Side-chain replacements in a minibinder against dihydroneopterin aldolase

The target was dihydroneopterin aldolase from Acetobacteraceae, an enzyme of folate biosynthesis. The site comprised a short helix with its flanking residues and a neighbouring loop, which a 90-residue minibinder faced with its second and third helices.

Target sequence: MSHLPDAARGLRRVFVRRLAVNARLGAYPEEEVAPQRVLIDLDLLAQDDSAPHGVGADDLARVVDYAAMADVARRIALGGHVRLAETLAERIACALLAADARVVSARVTVEKPDIIADVAGVGVTVERLRR

Starting binder sequence: SRDMRINKRLNKEIDRTKARLLRKLAAKPPSERPPNLEEKIKRTFGQMKVLAAAFLKAIEAGDKKAIEKYLETLIAFLERKTKYFDSRLN

Computed backbone of the complex, before any changes:
């Protein structure tokens, strides 16, 4: 079956890029105690009431609030030590789906930019779908 | 106190090591410098200072378990990252 464009599925993408949080993330003992810089990307597929054609009303109520989504992610990342980047990303993805029913897919990237000297960062991307 | 003297010594060692690594990086030709390594060194050693501050708070609270844990963790962290950064700068 061929891949359908997001607009043909009635969807748009809403994103947050490189949300910087000082979080206690990881399995090393210092990561339990001392926060490190963690970068979080959110990529949300959400219902698009004006897709596939045209321009919808210029009205905040019809779109996902990306500032609120960033706040959800920040709150979870600051909520205590998490051992696995996968677990943090999974918790955030599930919370984003719960935060706005119009979100049908939440893709979350959690990156540690400082852990390896000769790379820009390491991390995971997880995606969770609305049931 | 003894723990206070250890905390002061560790803070000085963290500062000296950071400065040495940054000087070693600055001595490399710009084309041979890994991207963002200066900031990674600064942020990693900043993390060590946060841990050193937690150690100090444990000392002030008289929390013997936390004192032992944070001291062990800080020494291991400093040793591991110093070795790691040195290997990338040689």
């Amino acid at each position: 079956m061929s891949h359908l464009p997001d607009a043909a599925r009635g969807l748009r993408r809403v994103f947050v890029r490189r949300l910087a949080v000082n979080a206690r993330l990881g399995a090393y003992p210092e990561e339990e105690v001392a926060p490190q810089r963690v970068l979080i990307d959110l990529d949300l597929l959400a219902q698009d009431d004006s897709a596939p054609h045209g321009v919808g009303a210029d009205d905040l109520a019809r779109v996902v609030d990306y500032a609120a989504m960033a706040d959800v992610a920040r709150r979870i990342a600051l909520g205590g030590h998490v051992r696995l980047a996968e677990t943090l990303a999974e918790r955030i993805a599930c919370a984003l789906l719960a935060a706005d029913a119009r979100v049908v897919s939440a893709r979350v990237t959690v990156e540690k930019p400082d852990i390896i000297a000769d790379v820009a960062g390491v991390g995971v991307t997880v995606e969770r779908l609305r049931r | 106190s003894r723990d206070m003297r250890i905390n002061k010594r560790l803070n000085k060692e963290i500062d000296r090591t950071k400065a040495r690594l940054l000087r070693k990086l600055a001595a490399k030709p710009p084309s041979e410098r890994p991207p963002n390594l200066e900031e990674k060194i600064k942020r990693t050693f900043g993390q060590m200072k946060v841990l050193a501050a937690a150690f100090l708070k444990a000392i002030e609270a008289g929390d013997k378990k936390a004192i032992e844990k944070y001291l062990e963790t800080l020494i291991a962290f400093l040793e591991r990252k110093t070795k790691y950064f040195d290997s990338r700068l040689n």

On the target, the stretch from Tyr28 to Arg37 mixed glutamates with small nonpolar side chains, while the loop from Pro113 to Ala120 offered aspartates, hydrophobic residues and accessible backbone. All structures and outcomes were computed rather than measured, with each effect judged by comparing predicted interfaces. Every candidate was made from the running best, initially the starting design, and compared with it.

The first candidate carried K81R in helix 3, where the lysine formed a hydrogen bond to the backbone of target Ile115. It ranked worse than the starting design. No reliable binding pose emerged, so the cause was unclear, but keeping the positive charge was evidently not enough.

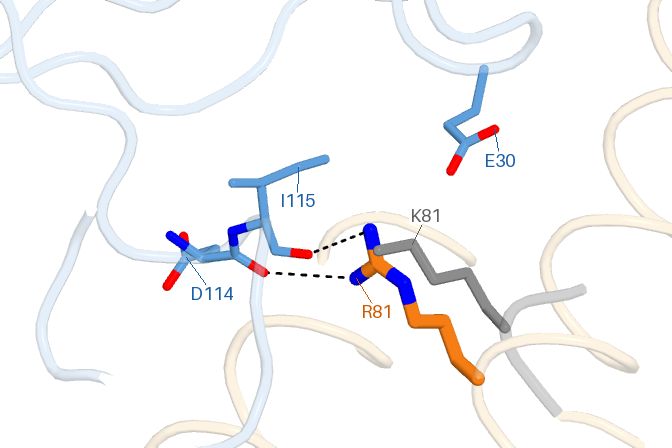
K81R near target Glu30, Asp114 and Ile115, with the old side chain in gray, the new one in orange and target residues in blue. In every panel, a dashed line is a polar contact in that particular model; the description keeps to bonds found in a majority of the models.

K69Y, also in helix 3, replaced a lysine that formed a salt bridge with target Glu32. This candidate underperformed in silico and could not be placed on the target with confidence. A bulky, neutral ring may have suited this acidic edge less well than a flexible, positive side chain.

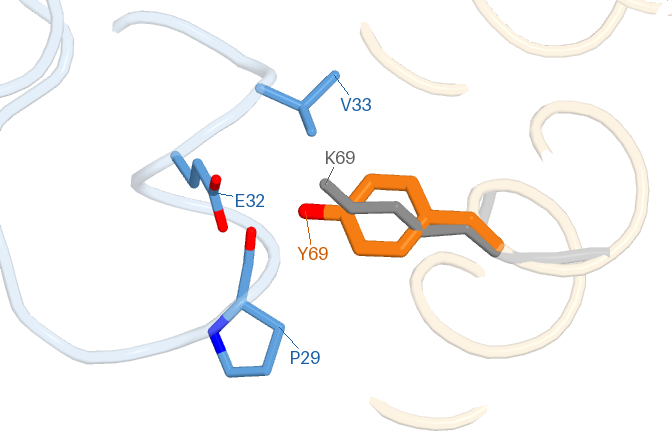
K69Y laid onto the earlier design's pose, with target Pro29, Glu32 and Val33.

Binder Phe77, which lay against target Glu30 from helix 3, became histidine in F77H. The result was expected to be a weaker binder. Its position on the target was uncertain, though the smaller, more polar ring plausibly covered the carbon portion of the glutamate less well.

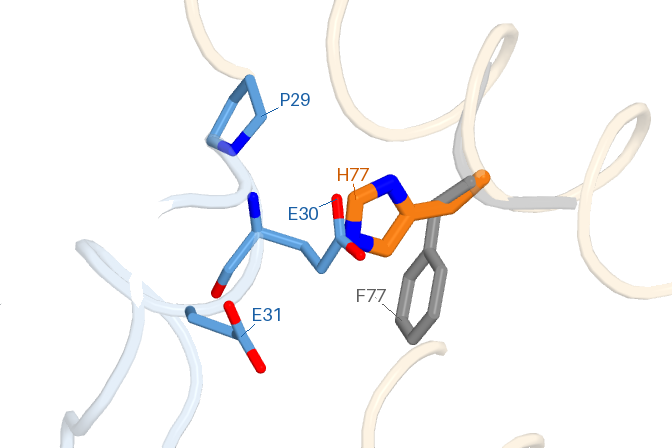
F77H laid onto the earlier design's pose, with target Pro29, Glu30 and Glu31.

The next candidate combined Q47R in helix 2 with R88V in helix 3. Binder Gln47 had touched target Ala34 and Pro35 and hydrogen-bonded to the Ala34 backbone, while binder Arg88 had rested on target Ala117. The pair ranked far better, and this candidate became the running best. Arg47 bonded to the backbone of both target Ala34 and Pro35 and lay along Pro35 and Gln36, and Val88 kept the Ala117 contact. Arginine's reach toward backbone carbonyls may have helped, as may a compact nonpolar group beside the alanine, but neither replacement was tested alone.

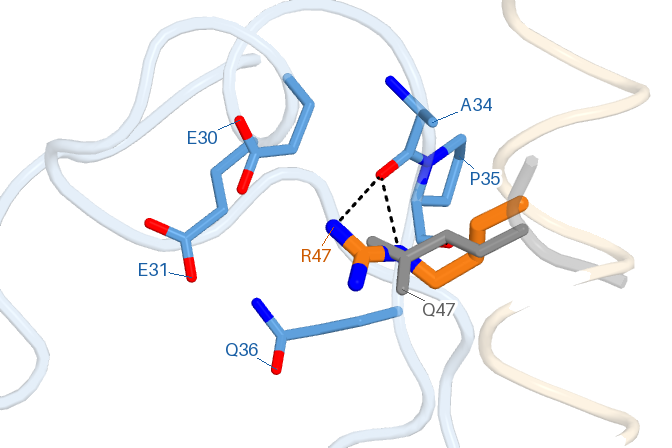
Q47R with target Glu30, Glu31, Ala34, Pro35 and Gln36.

R80I replaced a helix 3 arginine that leaned on target Tyr28 and formed a salt bridge with Glu30. The candidate underperformed by a wide margin in silico, and no dependable pose was found. Short, branched and neutral, isoleucine could not pair with the glutamate and probably also fell short of the tyrosine.

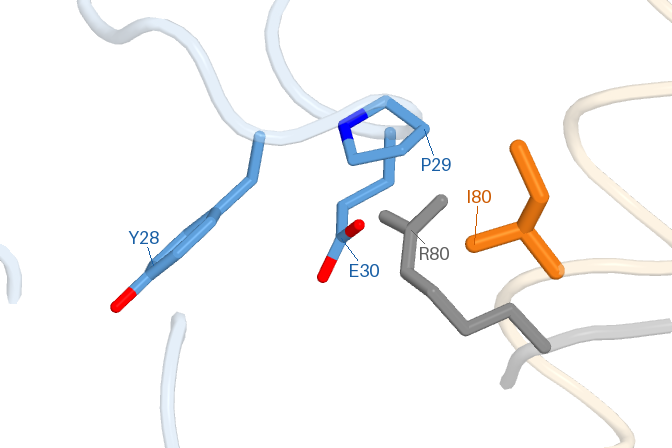
R80I with target Tyr28, Pro29 and Glu30.

K81R was then tried on the running best, in which binder Lys81 only grazed target Ile115. It ranked worse here too. Arg81 touched Ile115 and bonded to its backbone, binder Lys40 gained a bond to the target Pro113 backbone, and binder Val88 reached target Asp118. However, binder Tyr84 lost its bond to the target Ala117 backbone. The larger charged group may have shifted the fit along the loop, although the contacts gave no clear explanation.

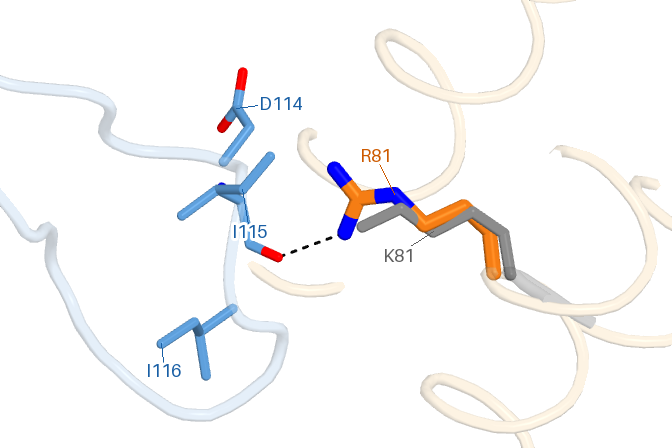
K81R with target Asp114, Ile115 and Ile116.

P35S and K40R were introduced together. Binder Pro35, in a loop, had brushed target Ala117, while Lys40 in helix 2 had lain against target Asp114 and hydrogen-bonded to the backbone of Ile116, Ala117 and Val119. A much weaker binder was predicted, with no trustworthy pose. The loop's carbonyls may have accommodated lysine's compact ammonium group better than arginine's broad, flat tip, but losing the rigid proline could also have contributed.

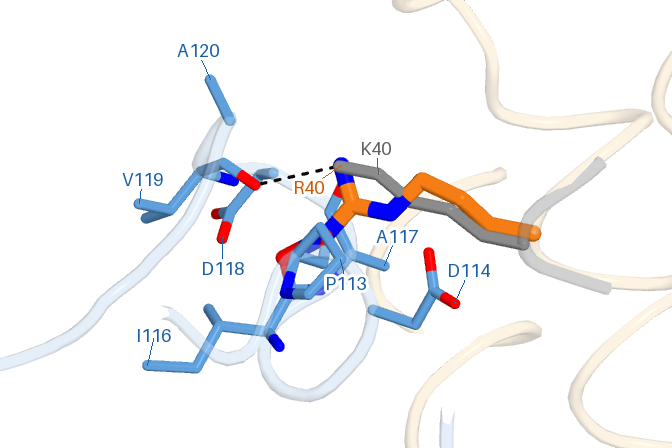
K40R with target Pro113, Asp114 and Ile116 through Ala120.

In helix 2, L51F enlarged a leucine that rested on target Val33. This candidate ranked worse than the running best. Phe51 touched target Glu30, Val33 and Ala34, and binder Lys81 and Val88 gained contacts with the target loop, but binder Arg47 lost its bond to the Ala34 backbone. The ring may have won its wider footprint by crowding that arginine.

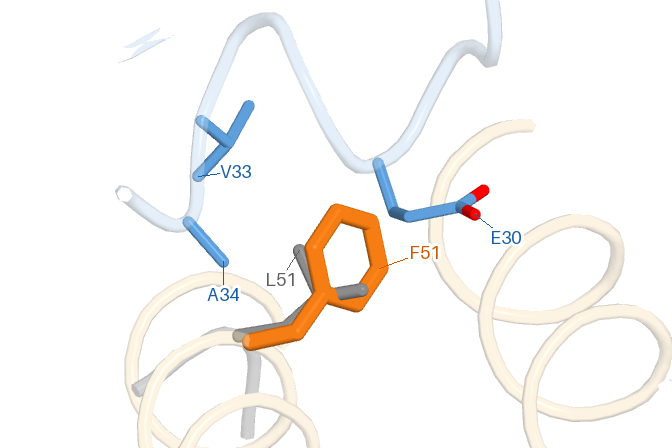
L51F with target Glu30, Val33 and Ala34.

F77H was revisited on the running best, where binder Phe77 still lay against target Glu30. This time it ranked far worse, and again the binder could not be positioned reliably. The replacements at positions 47 and 88 had apparently not made the phenyl ring dispensable.

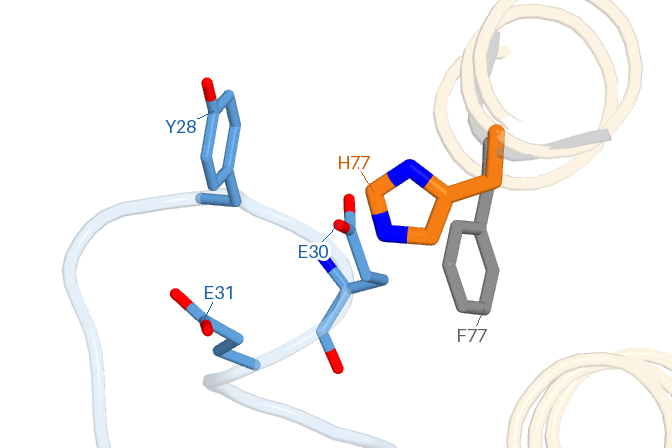
F77H laid onto the earlier design's pose, with target Tyr28, Glu30 and Glu31.

F77L exchanged the same ring over target Glu30 for an aliphatic side chain. The candidate was expected to be a far weaker binder, and its pose remained unresolved. Since leucine is also nonpolar, the result suggested that the size or flat face of phenylalanine mattered beyond hydrophobicity alone.

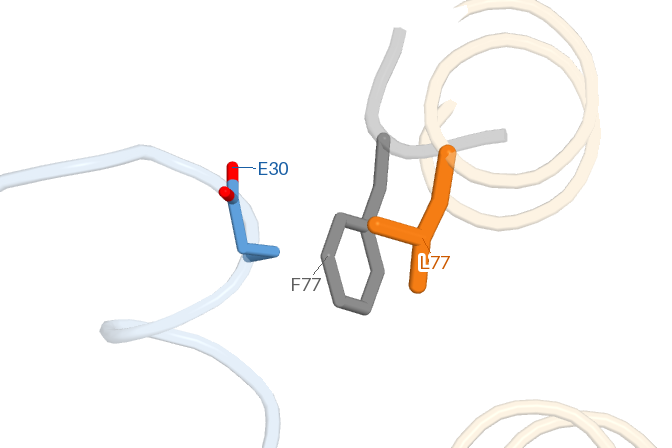
F77L with target Glu30.

Y84F removed the hydroxyl from a helix 3 tyrosine that touched target Ala117 and hydrogen-bonded to its backbone. The ranking was essentially unchanged, and the running best was retained. Phe84 sat against target Ile116 and Ala117, binder Lys81 bonded to the target Ile115 backbone, and binder Val88 reached target Asp118. The hydroxyl's bond thus seemed either to add little or to be offset by these contacts.

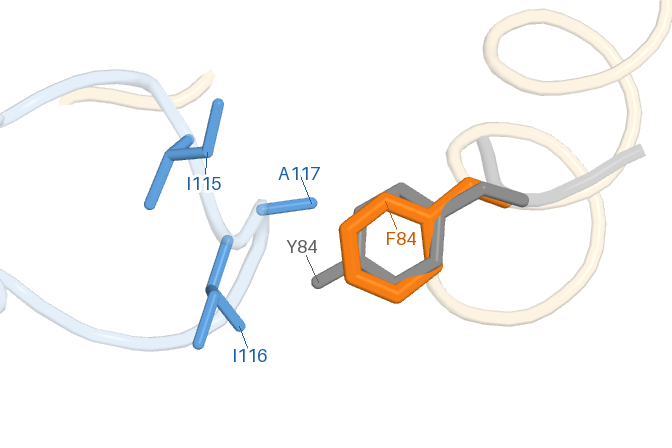
Y84F with target Ile115, Ile116 and Ala117.

F77R placed a positive charge where binder Phe77 met target Glu30. In silico, it underperformed heavily. Although arginine could in principle pair with glutamate, no credible pose was obtained. This part of the interface appeared to call for a nonpolar ring, perhaps because binder Arg80 already supplied the countercharge.

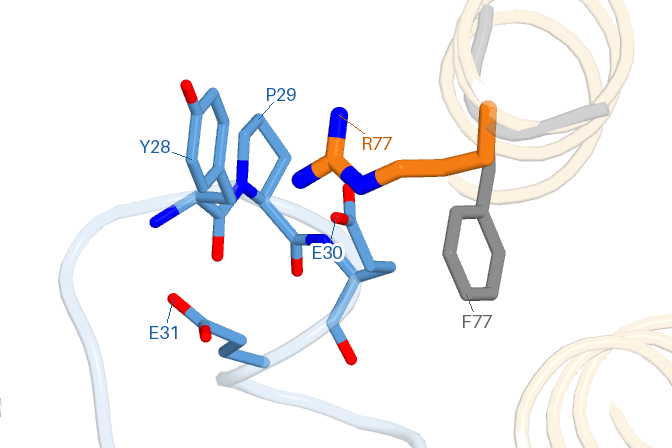
F77R laid onto the earlier design's pose, with target Tyr28, Pro29, Glu30 and Glu31.

In helix 3, T73I replaced a threonine in contact with target Pro29 and Glu30. The candidate outperformed the running best in silico and took its place. Ile73 touched the same residues, possibly giving the proline ring a more nonpolar partner. The salt bridge between binder Lys69 and target Glu32 disappeared, suggesting that this pairing was not itself essential.

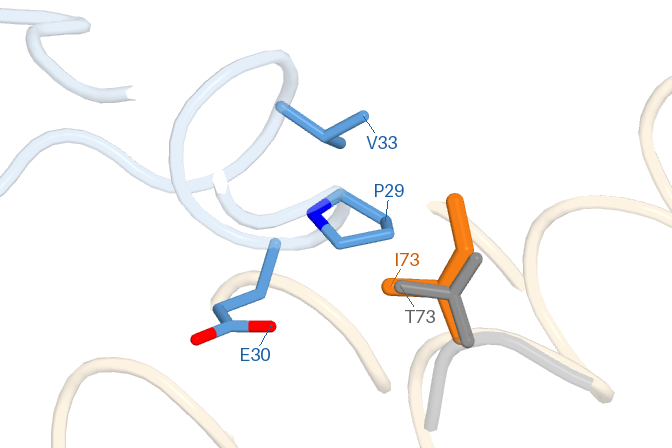
T73I with target Pro29, Glu30 and Val33.

T44A shortened a helix 2 threonine that made only marginal contact with target Asp114. It ranked worse. Ala44 had no consistent contact with the target, although binder Lys81 gained a bond to the Asp114 backbone and binder Phe85 met target Ala117. These changes did not account for the decline.

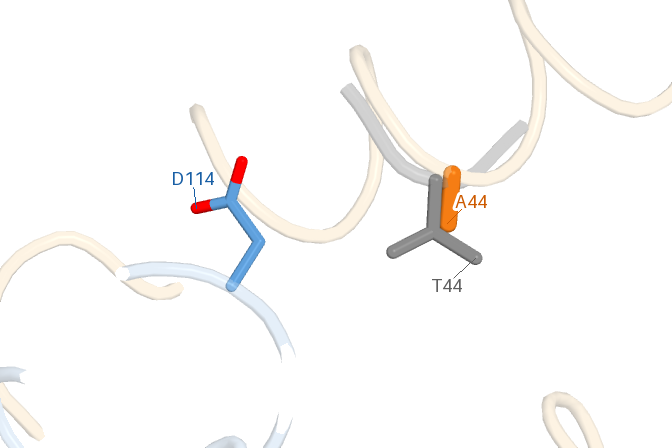
T44A with target Asp114.

T44N put an amide in place of the same threonine at the fringe of target Asp114. A weaker binder was again expected. Asn44 hydrogen-bonded to the Asp114 backbone, and binder Lys40, Lys81 and Tyr84 gained contacts with target Ala117, Ile115 and Ile116, respectively. The contacts left this outcome unexplained as well, though both results were compatible with a role for threonine's branched shape.

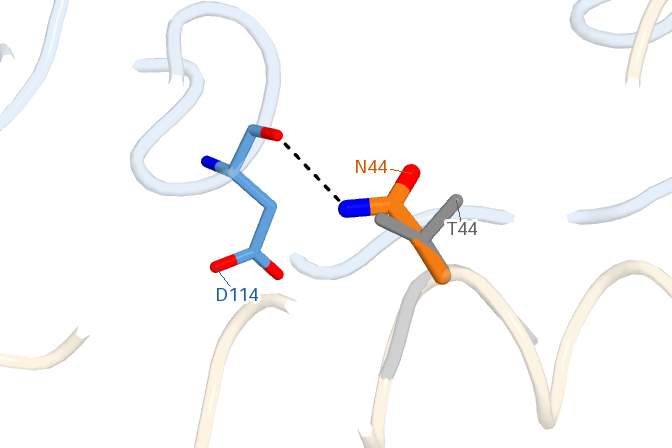
T44N with target Asp114.

F77K and Y84L together replaced the binder's ring over target Glu30 and the tyrosine that touched and bonded to target Ala117. The candidate ranked far worse and yielded no convincing pose. The earlier results at position 77 made loss of the phenylalanine a likely cause, but the effect of Leu84 could not be separated from it.

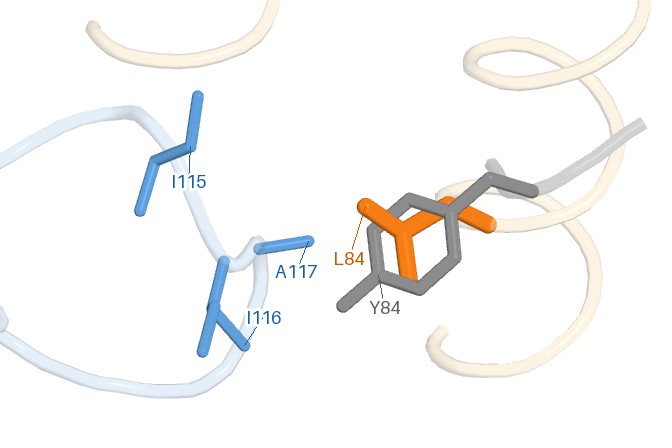
Y84L with target Ile115, Ile116 and Ala117.

Y84M substituted a flexible thioether side chain for the tyrosine bonded to the backbone of target Ala117. This candidate ranked better and became the running best. Met84 gave up that bond but lay against target Ile116 and Ala117. Nearby, binder Lys81 bonded to the target Ile115 backbone, and binder Phe85 and Val88 touched target Ala117 and Asp118, respectively. Phenylalanine had made similar contacts in an earlier background without a gain, so methionine's flexibility may have let helix 3 settle more closely on the loop.

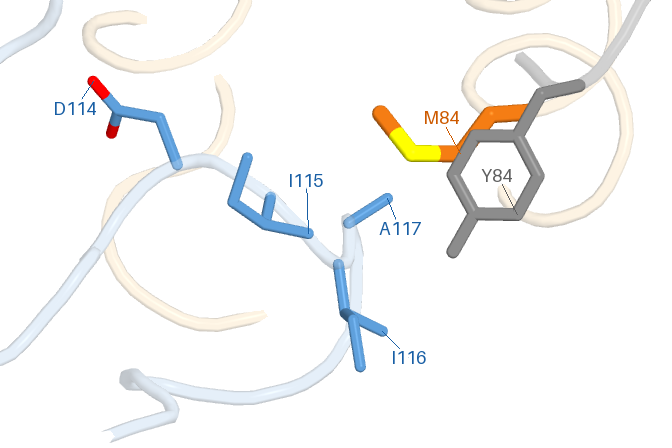
Y84M with target Asp114, Ile115, Ile116 and Ala117.

K40L replaced the helix 2 lysine that touched target Asp114 and bonded to the backbone of Ile116, Ala117 and Val119. It was predicted to be a much weaker binder. Leu40 touched Asp114 and Ala117, but its side chain could donate no hydrogen bonds. Binder Pro34, Leu37 and Arg47 also lost their packing against target Asp118, Ala117 and Pro35, respectively, suggesting that the lysine had anchored this side of the interface.

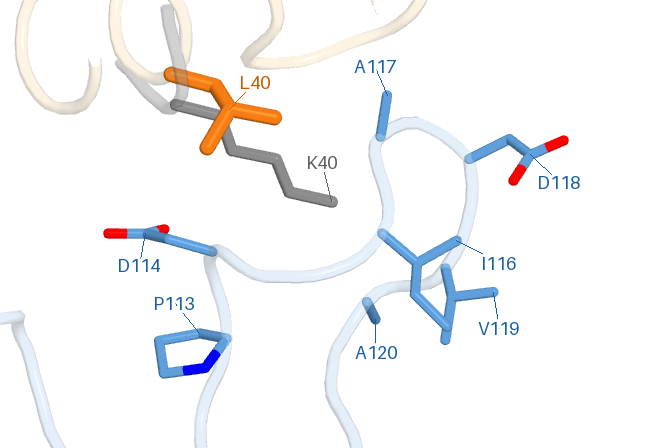
K40L with target Pro113, Asp114 and Ile116 through Ala120.

I73T restored threonine where binder Ile73 rested on target Pro29 and Glu30. The candidate ranked about level with the running best, which kept its isoleucine. Thr73 touched the same residues, and binder Lys69 regained its salt bridge with target Glu32. Isoleucine's earlier advantage may have depended on the background, as it was not evident with Met84 present.

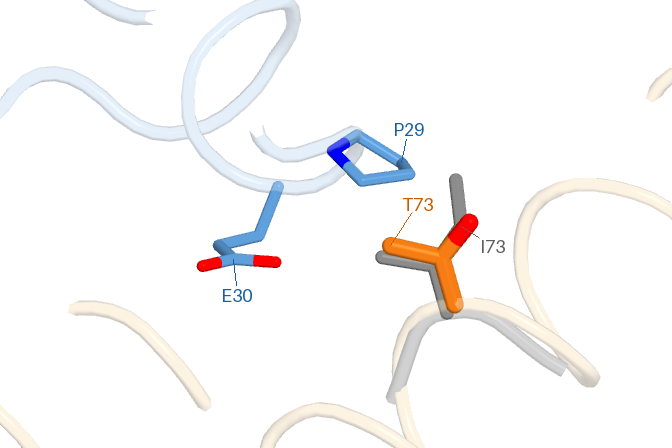
I73T with target Pro29 and Glu30.

The best design overall carried Q47R, T73I, Y84M and R88V. It ranked far better than the starting design, and its interface was predicted with confidence.

Best binder sequence: SRDMRINKRLNKEIDRTKARLLRKLAAKPPSERPPNLEEKIKRTFGRMKVLAAAFLKAIEAGDKKAIEKYLEILIAFLERKTKMFDSVLN

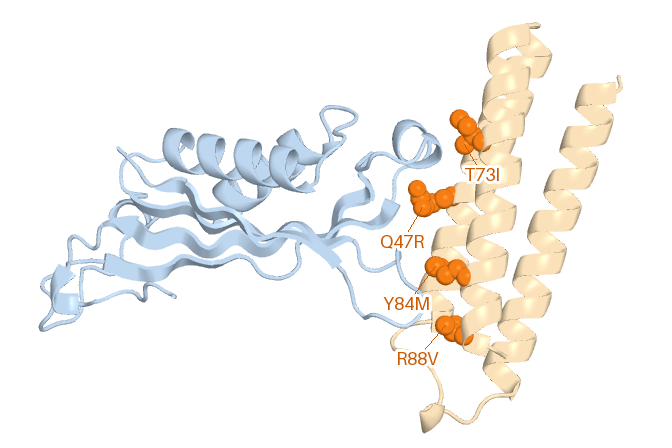
The whole final complex, with the target in pale blue, the binder in pale orange and side chains that differ from the start as orange spheres.

At the target loop, the predictions favored a lysine at binder position 40 to donate hydrogen bonds to the backbone of Ile116, Ala117 and Val119. They also preferred lysine over arginine at binder position 81, threonine over alanine or asparagine at 44, and a flexible, nonpolar methionine at 84, where a hydroxyl was unnecessary. Arginine at 47, reaching the backbone of target Ala34 and Pro35, and valine at 88, against target Ala117, were favored as a pair.

At the target's short helix, the predictions favored phenylalanine at binder position 77 to cover target Glu30 and arginine at 80 to pair with its charge. Leucine at 51 and lysine at 69 fared better than the aromatic residues tried there, while isoleucine at 73 was favored in only one background. The changes most clearly to avoid were replacing binder Phe77 with a smaller or charged residue and exchanging Lys40 or Arg80 for an aliphatic one. Added contacts alone were a poor guide, since several candidates gained them and still ranked worse.